# Reading a nanobody interface on a KTSC domain protein

The starting design is a nanobody (VHH) modelled with all three CDR loops and part of its framework against a KTSC domain-containing protein from Hyphomicrobiales.

Target: MASKAIAVLVALFANATWTDADTVDVVDRGPVNLARFTCTDITRSSLLSRVCYDPTRHDAIIAVQSTYRQYCGVPQTTLDALLNAPSMGQFYNTQMRAEAGNRYACPTASLPNVKS

Starting design: QVQLQESGGGLVQPGGSLRLSCIASGRTDSINVYGWFRQVPGKERTFVSGIYWEVGVTYYVNSVKGRFTISRDRAKNTVYLQMNSLKPEDTAVYYCAAGGSMLDYDYWGQGTQVTVSS

Computed backbone of the complex, before any changes:
């Protein structure tokens, strides 16, 4: 009886579980695989569509108007506050985006500016 | 208004170690990051290492990774730079810096000289 092999062949096409659909292009970083992040899709904000966080590294990747941006040094409490904010867009604009003091900027591709 | 005061520089032989300290005082509640920079005469200040104050996540330039360690003691408002396996090319004035962003430092100490020489 070899009929069990047919069902196994269908399962072997689980190629979809590792598609590059989990790899996104991050501003000033390039392609990043989101597999180690916990991602939440956002439907209640016109500004933010996805929030991804790695609590071990305190590393966040956020889709802002379809552009992925990386944030570093993000406390879990700040990430939770974003996800629970009455307006996620307003929280992001006042607490996290670059024009709000660039608090969570990553020192990755560029050396930090020296101010005199 | 934030004041930064470095200490711990000096003369050391190649392969030796030094520990720099930076005590922060004043209104530090807006500070999110601390960093160490260094400057060789005739050149611009360059980033050495940084730390996010609240979470303790650290960054280093490649030339010091594995040899230098940045750390903080939140109770003392103090940032440290442990420098091991020192090389002559580490010779510089070292500055402590503080700011709201890892890319943008508003406050600076006076600098402390580190000299690595036979």
């Amino acid at each position: 009886m070899a009929s069990k092999a047919i069902a196994v062949l269908v399962a072997l096409f689980a190629n979809a579980t590792w598609t590059d659909a989990d790899t996104v292009d991050v501003v000033d970083r390039g392609p990043v695989n989101l597999a180690r992040f916990t991602c939440t899709d956002i439907t209640r904000s016109s500004l933010l569509s996805r929030v991804c966080y790695d609590p071990t590294r305190h590393d966040a990747i956020i889709a802002v108007q379809s552009t992925y941006r990386q944030y570093c040094g993000v406390p879990q409490t700040t990430l939770d506050a974003l996800l629970n904010a009455p307006s996620m867009g307003q929280f992001y604009n006042t607490q996290m985006r670059a024009e709000a003091g660039n608090r969570y900027a990553c020192p990755t591709a560029s050396l930090p500016n020296v101010k005199s | 208004q934030v004041q930064l005061q470095e200490s711990g520089g000096g003369l050391v032989q190649p392969g030796g170690s030094l520990r720099l300290s930076c005590i922060a005082s004043g209104r530090t509640d807006s500070i999110n990051v601390y960093g160490w920079f260094r400057q060789v005469p005739g050149k611009e200040r360059t980033f050495v290492s940084g730390i996010y104050w609240e979470v303790g996540v650290t960054y280093y330039v490649n030339s010091v990774k594995g040899r230098f360690t940045i750390s903080r003691d939140r109770a003392k408002n103090t940032v440290y730079l442990q420098m091991n396996s020192l090389k002559p090319e580490d010779t510089a004035v070292y500055y402590c810096a503080a700011g709201g962003s890892m890319l943008d430092y508003d406050y600076w100490g006076q600098g402390t000289q580190v000299t690595v020489s036979s």

Numbering is sequential along each chain, not an antibody scheme. The binder's CDR2 lies across target H58, C72, G73, P75 and P107, while CDR3 runs along the target between N102 and K115. Binder N32, Y52 and S101 hydrogen-bond to the target backbone, and framework residues cover target P112 and V114.

Every structure and every effect on binding here comes from computation, not experiment. Each round alters the binder, starting from the best design so far and compared with it.

## Round 1

Do V to D at position 57 and M to I at position 102 hurt binding? No, they are predicted to help, and both are kept. D57 adds a hydrogen bond to target H58, which valine cannot make. I102 rests against target A105 where methionine met P107, and binder Y59 leaves target C72. Either replacement could account for the gain.

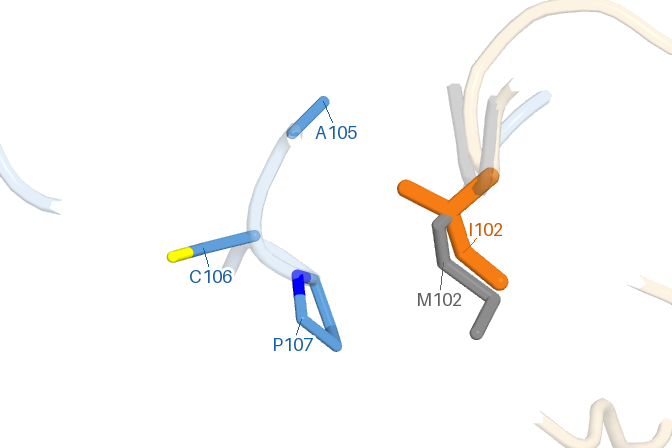
M to I at position 102 beside target A105, C106 and P107, with the old side chain gray, the new one orange and the target blue. In every panel, a dashed line is a polar contact in that particular model; a bond that most other predictions lack is treated as absent in the text.

## Round 2

With S to K at position 101 and Y to F at position 105, does the binder hold on any differently? Yes, its predicted hold is far weaker, with no reliable placement. S101 hydrogen-bonds to the backbone of target N102, whereas Y105 only grazes target P112. That makes the long lysine the likelier culprit.

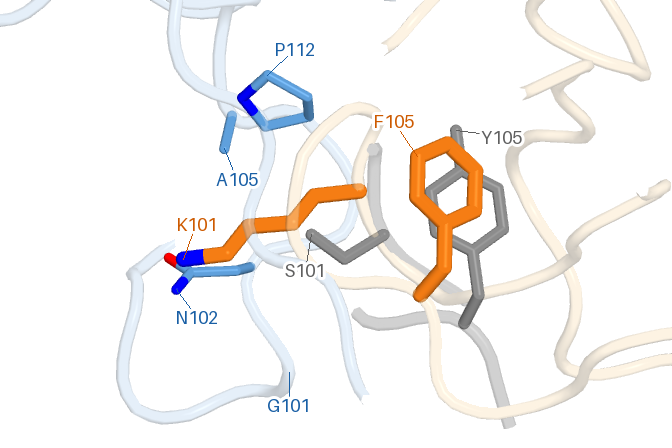
S to K at position 101 and Y to F at position 105, with target G101, N102, A105 and P112.

## Round 3

Would E to R at position 54 and Y to M at position 59 improve the design? No, they are a predicted setback. The positions still meet target P75 and P107, respectively, but binder N32 and S101 lose their hydrogen bonds to the target backbone. The CDR2 changes may disturb the fit elsewhere.

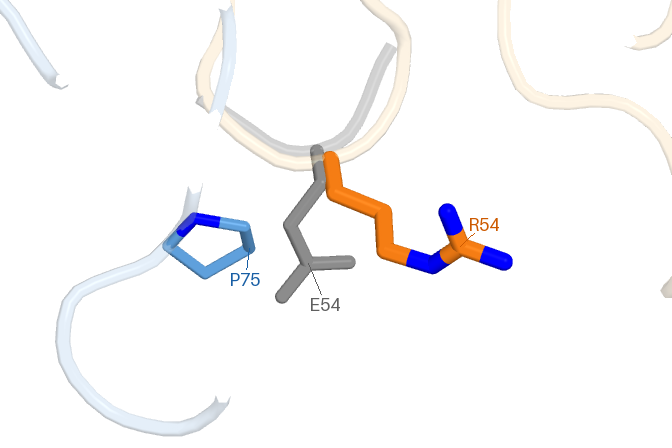
E to R at position 54 beside target P75.

## Round 4

Is S to Q at position 101 a gain or a loss? The prediction is a large loss, and the binder finds no convincing pose. This replacement stands alone, so position 101 itself matters. Serine's short reach probably suits the close approach to the backbone of target N102.

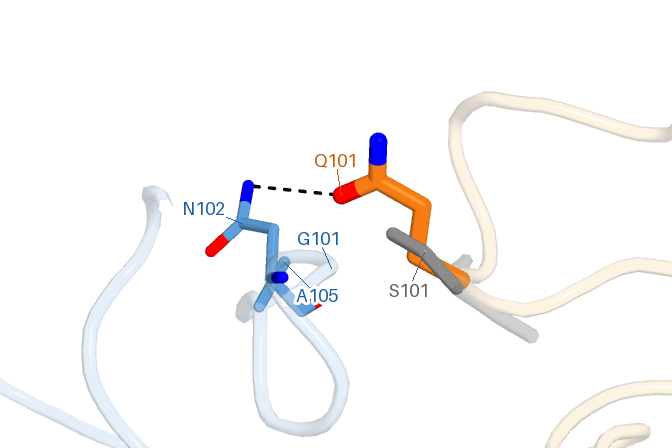
S to Q at position 101, with target G101, N102 and A105.

## Round 5

Do N to R at position 32 and I to D at position 102 make the binder bind more tightly? No, far less tightly by prediction, with no trustworthy pose. Charged side chains replace both the asparagine bonded to the backbone of target R103 and the isoleucine against target A105. Either could be responsible.

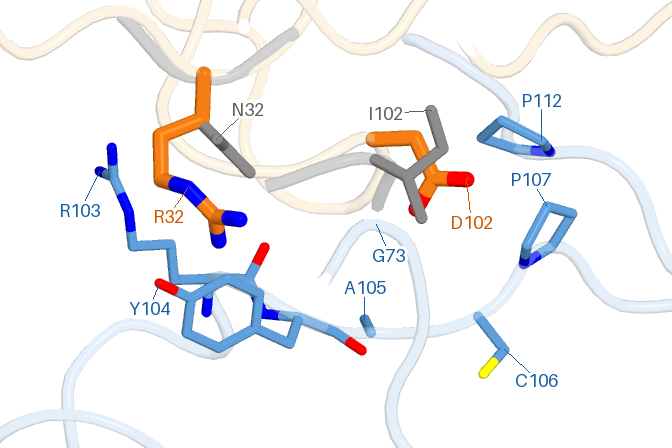
N to R at position 32 and I to D at position 102, laid onto the earlier pose near target R103, A105 and P107.

## Round 6

With D to I at position 57, is binding tightened or loosened? Seemingly neither, as computed, so aspartate stays. Isoleucine gives up the hydrogen bond but nestles against target R57 and H58, while binder Y105 gains contact with target P112. The added packing may offset the lost bond.

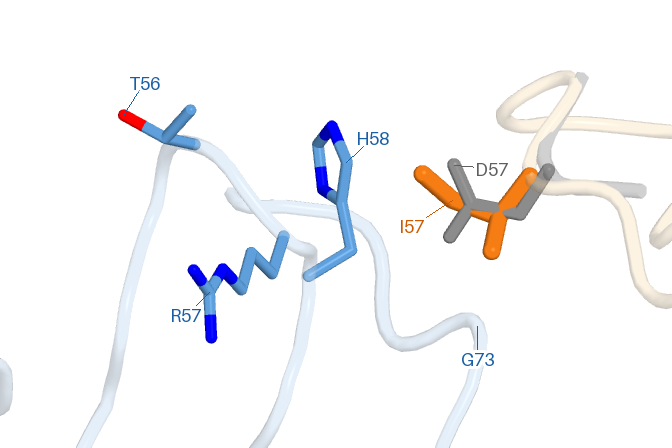
D to I at position 57, with target T56, R57, H58 and G73.

## Round 7

Does Y to N at position 52 hurt binding? Yes, predicted binding falls. Tyrosine covers target C72 and G73 and hydrogen-bonds to the backbone of A105; asparagine merely brushes G73, apparently too short for the job. Binder S101 and I102 also lose packing, and binder N32 trades its backbone bond for another hydrogen bond to target R103.

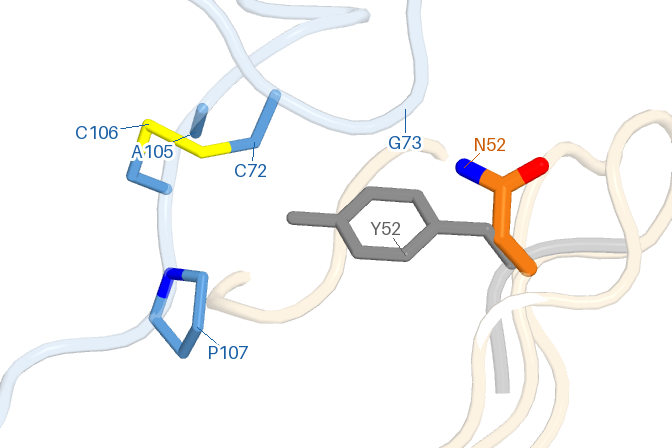
Y to N at position 52, with target C72, G73 and A105.

## Round 8

With Y to E at position 59, does the binder's hold change? Yes, it is predicted to weaken sharply, leaving the pose uncertain. Tyrosine lies against target P107. Aromatic rings pair well with proline, and a charged carboxylate is probably a poor substitute.

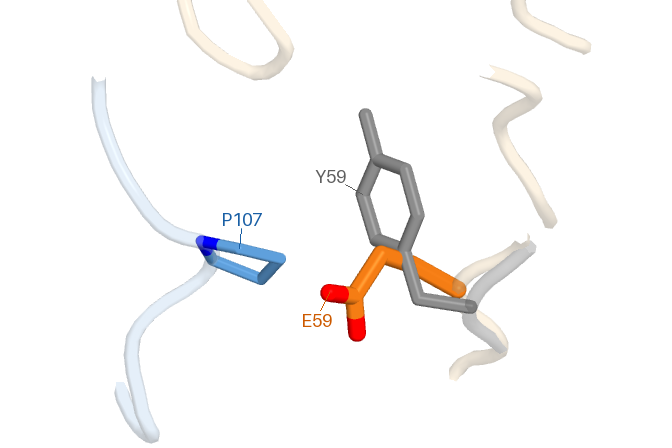
Y to E at position 59, laid onto the earlier pose beside target P107.

## Round 9

Would D to P at position 106 improve the design? Yes, it is a predicted improvement and is kept. Neither residue touches the target consistently, so contacts do not explain the gain. Proline might stiffen CDR3 in a useful shape.

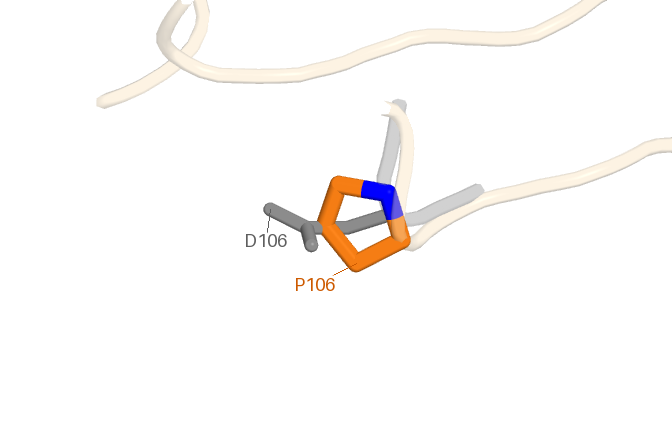
D to P at position 106, with no target residue close enough to draw.

## Round 10

Are G to Q at position 100 and L to K at position 103 a gain or a loss? A gain, the model suggests, and both carry forward. Glutamine rests against target G101 and R103, which glycine only skims. Lysine retains leucine's contact with target A105, plausibly through its hydrocarbon stem. The extra packing is suggestive, but neither replacement is tested alone.

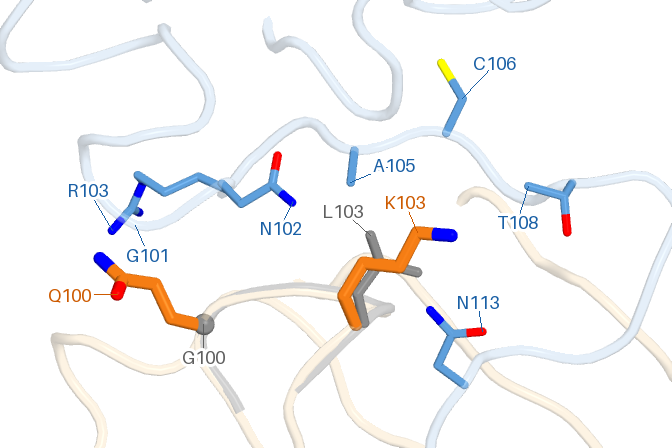
G to Q at position 100 and L to K at position 103, with target G101, R103 and A105.

## Round 11

Do V to P at position 55 and I to P at position 102 give tighter binding? No, modelled binding is much weaker. P55 keeps valine's partners, but P102 misses target C106, which isoleucine now reaches. Binder E54 leaves target P75, and binder Q100 leaves target R103. The prolines may distort their loops.

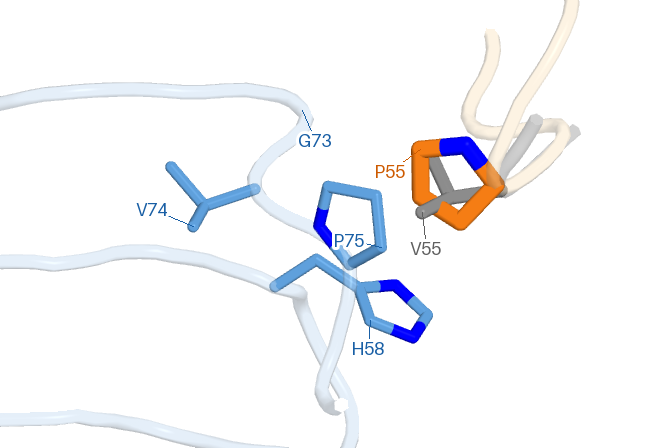
V to P at position 55, with target H58, G73, V74 and P75.

## Round 12

With D to L at position 57 and Q to H at position 100, is binding tightened or loosened? Greatly loosened, by prediction. Leucine loses target H58, and histidine only grazes target G101 and R103. Binder S101's backbone bond and binder K103's contact with target A105 also disappear. Both replacements seem to fit poorly, so the blame cannot be divided.

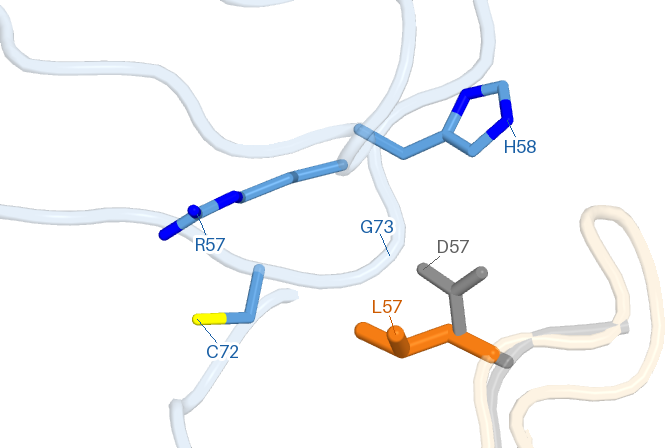
D to L at position 57, with target R57, H58, C72 and G73.

## Round 13

Do N to Y at position 32 and S to H at position 101 hurt binding? Yes, badly, according to the model. Both rings contact target R103, with tyrosine hydrogen-bonding to it, but the original backbone bonds vanish. The pose shifts, and binder Q100 and I102 lose packing. The added bulk probably displaces the loops.

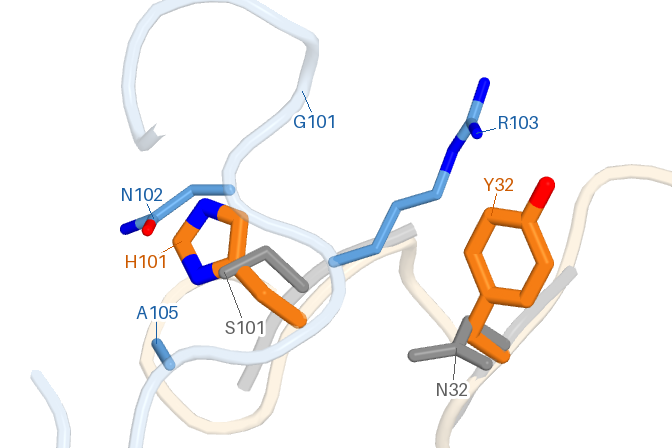
N to Y at position 32 and S to H at position 101, with target N102 and R103.

## Round 14

With D to Y at position 57, does the binder hold on differently? Yes, its expected hold is far poorer. Tyrosine abandons target H58 and just brushes target R57, while binder Q100 loses target R103. The ring seems too large to sit where aspartate or isoleucine does.

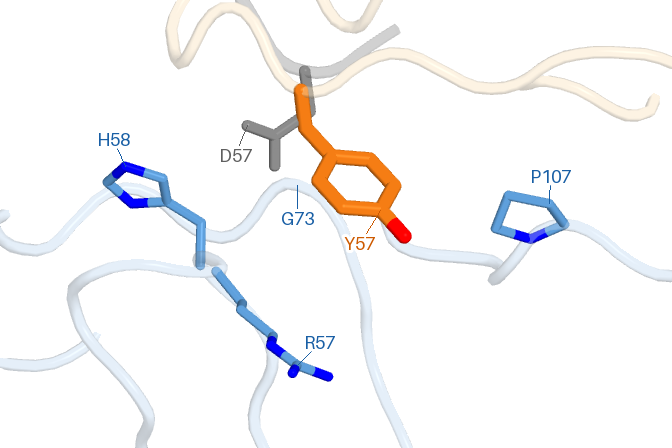
D to Y at position 57, with target R57, H58, G73 and P107.

## Round 15

Would D to Q at position 57 be an improvement? No, it is a computed setback. Glutamine only skims target T56, R57 and H58, without the hydrogen bond, and binder Q100 leaves target G101. Polarity alone seems insufficient; length and shape probably matter.

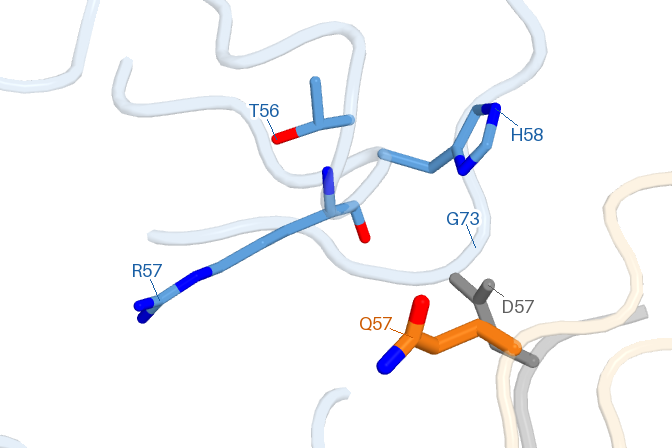
D to Q at position 57, with target T56, R57 and H58.

## Round 16

Are V to K at position 55 and S to N at position 101 a gain or a loss? A heavy predicted loss, with no dependable pose. Valine fits against target H58, G73 and P75, a patch that may not suit a long, charged lysine. Asparagine again enlarges position 101, which could be damaging enough by itself.

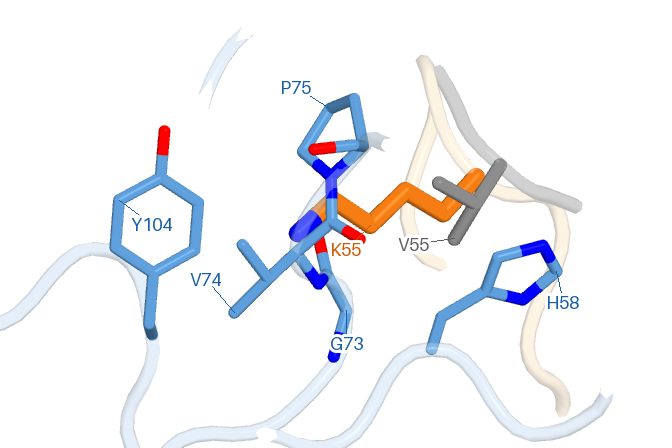
V to K at position 55, laid onto the earlier pose near target H58, G73 and P75.

## Round 17

Do Y to F at position 59 and S to Q at position 101 bind the target more tightly? No, far less tightly in the model. Phenylalanine keeps target P107 and adds L111. Glutamine touches target N102 without the backbone bond, and binder Q100 and K103 lose their packing. Given round 4, glutamine is the likelier cause.

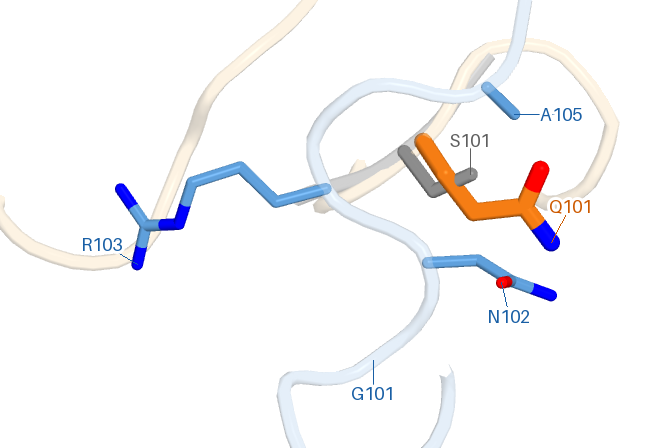
S to Q at position 101, with target G101, N102, R103 and A105.

## Round 18

With Y to D at position 59 and I to L at position 102, is binding tightened or loosened? Predicted binding loosens drastically, and no pose is credible. Aspartate removes the ring from target P107, echoing round 8. That may mask whatever leucine does in isoleucine's place along target A105, C106 and P107.

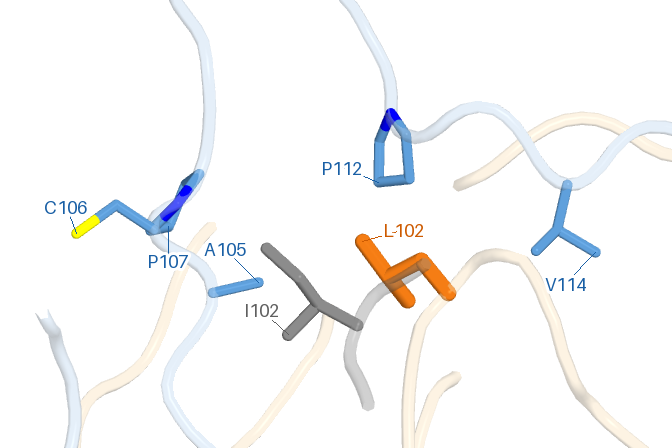
I to L at position 102, laid onto the earlier pose near target A105, C106 and P107.

## What the predictions favor

The best design overall comes from round 10. It carries D57, Q100, I102, K103 and P106, has a confidently modelled interface, and is predicted to bind far better than the start.

Final design: QVQLQESGGGLVQPGGSLRLSCIASGRTDSINVYGWFRQVPGKERTFVSGIYWEVGDTYYVNSVKGRFTISRDRAKNTVYLQMNSLKPEDTAVYYCAAGQSIKDYPYWGQGTQVTVSS

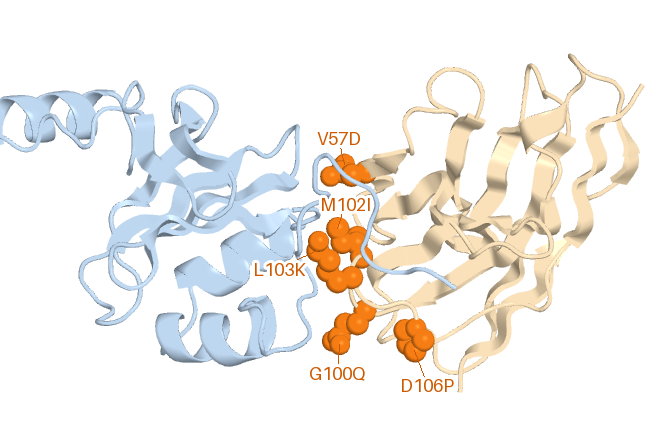
The final complex, with the target pale blue, the binder pale orange and side chains that differ from the start as orange spheres.

The clearest preferences are for a small serine at binder position 101, bonded to the backbone of target N102, and for tyrosines at binder positions 52 and 59. The first spans target C72, G73, A105 and P107, and the second lies against P107. Binder position 57 favors a compact residue that stays against target H58, with aspartate and isoleucine about equal.

Binder Q100, I102 and K103 line the target's loop between G101 and P107, and N32 and V55 are worth retaining, though all of these are tested only in pairs. Proline is favored at binder position 106, away from the contact surface. Binder F37, F47 and W108 cover target L111 and V114 but are never varied.

The predictions argue against enlarging binder position 101, shortening Y52 to asparagine, placing an acid at position 59, or putting tyrosine or glutamine at position 57.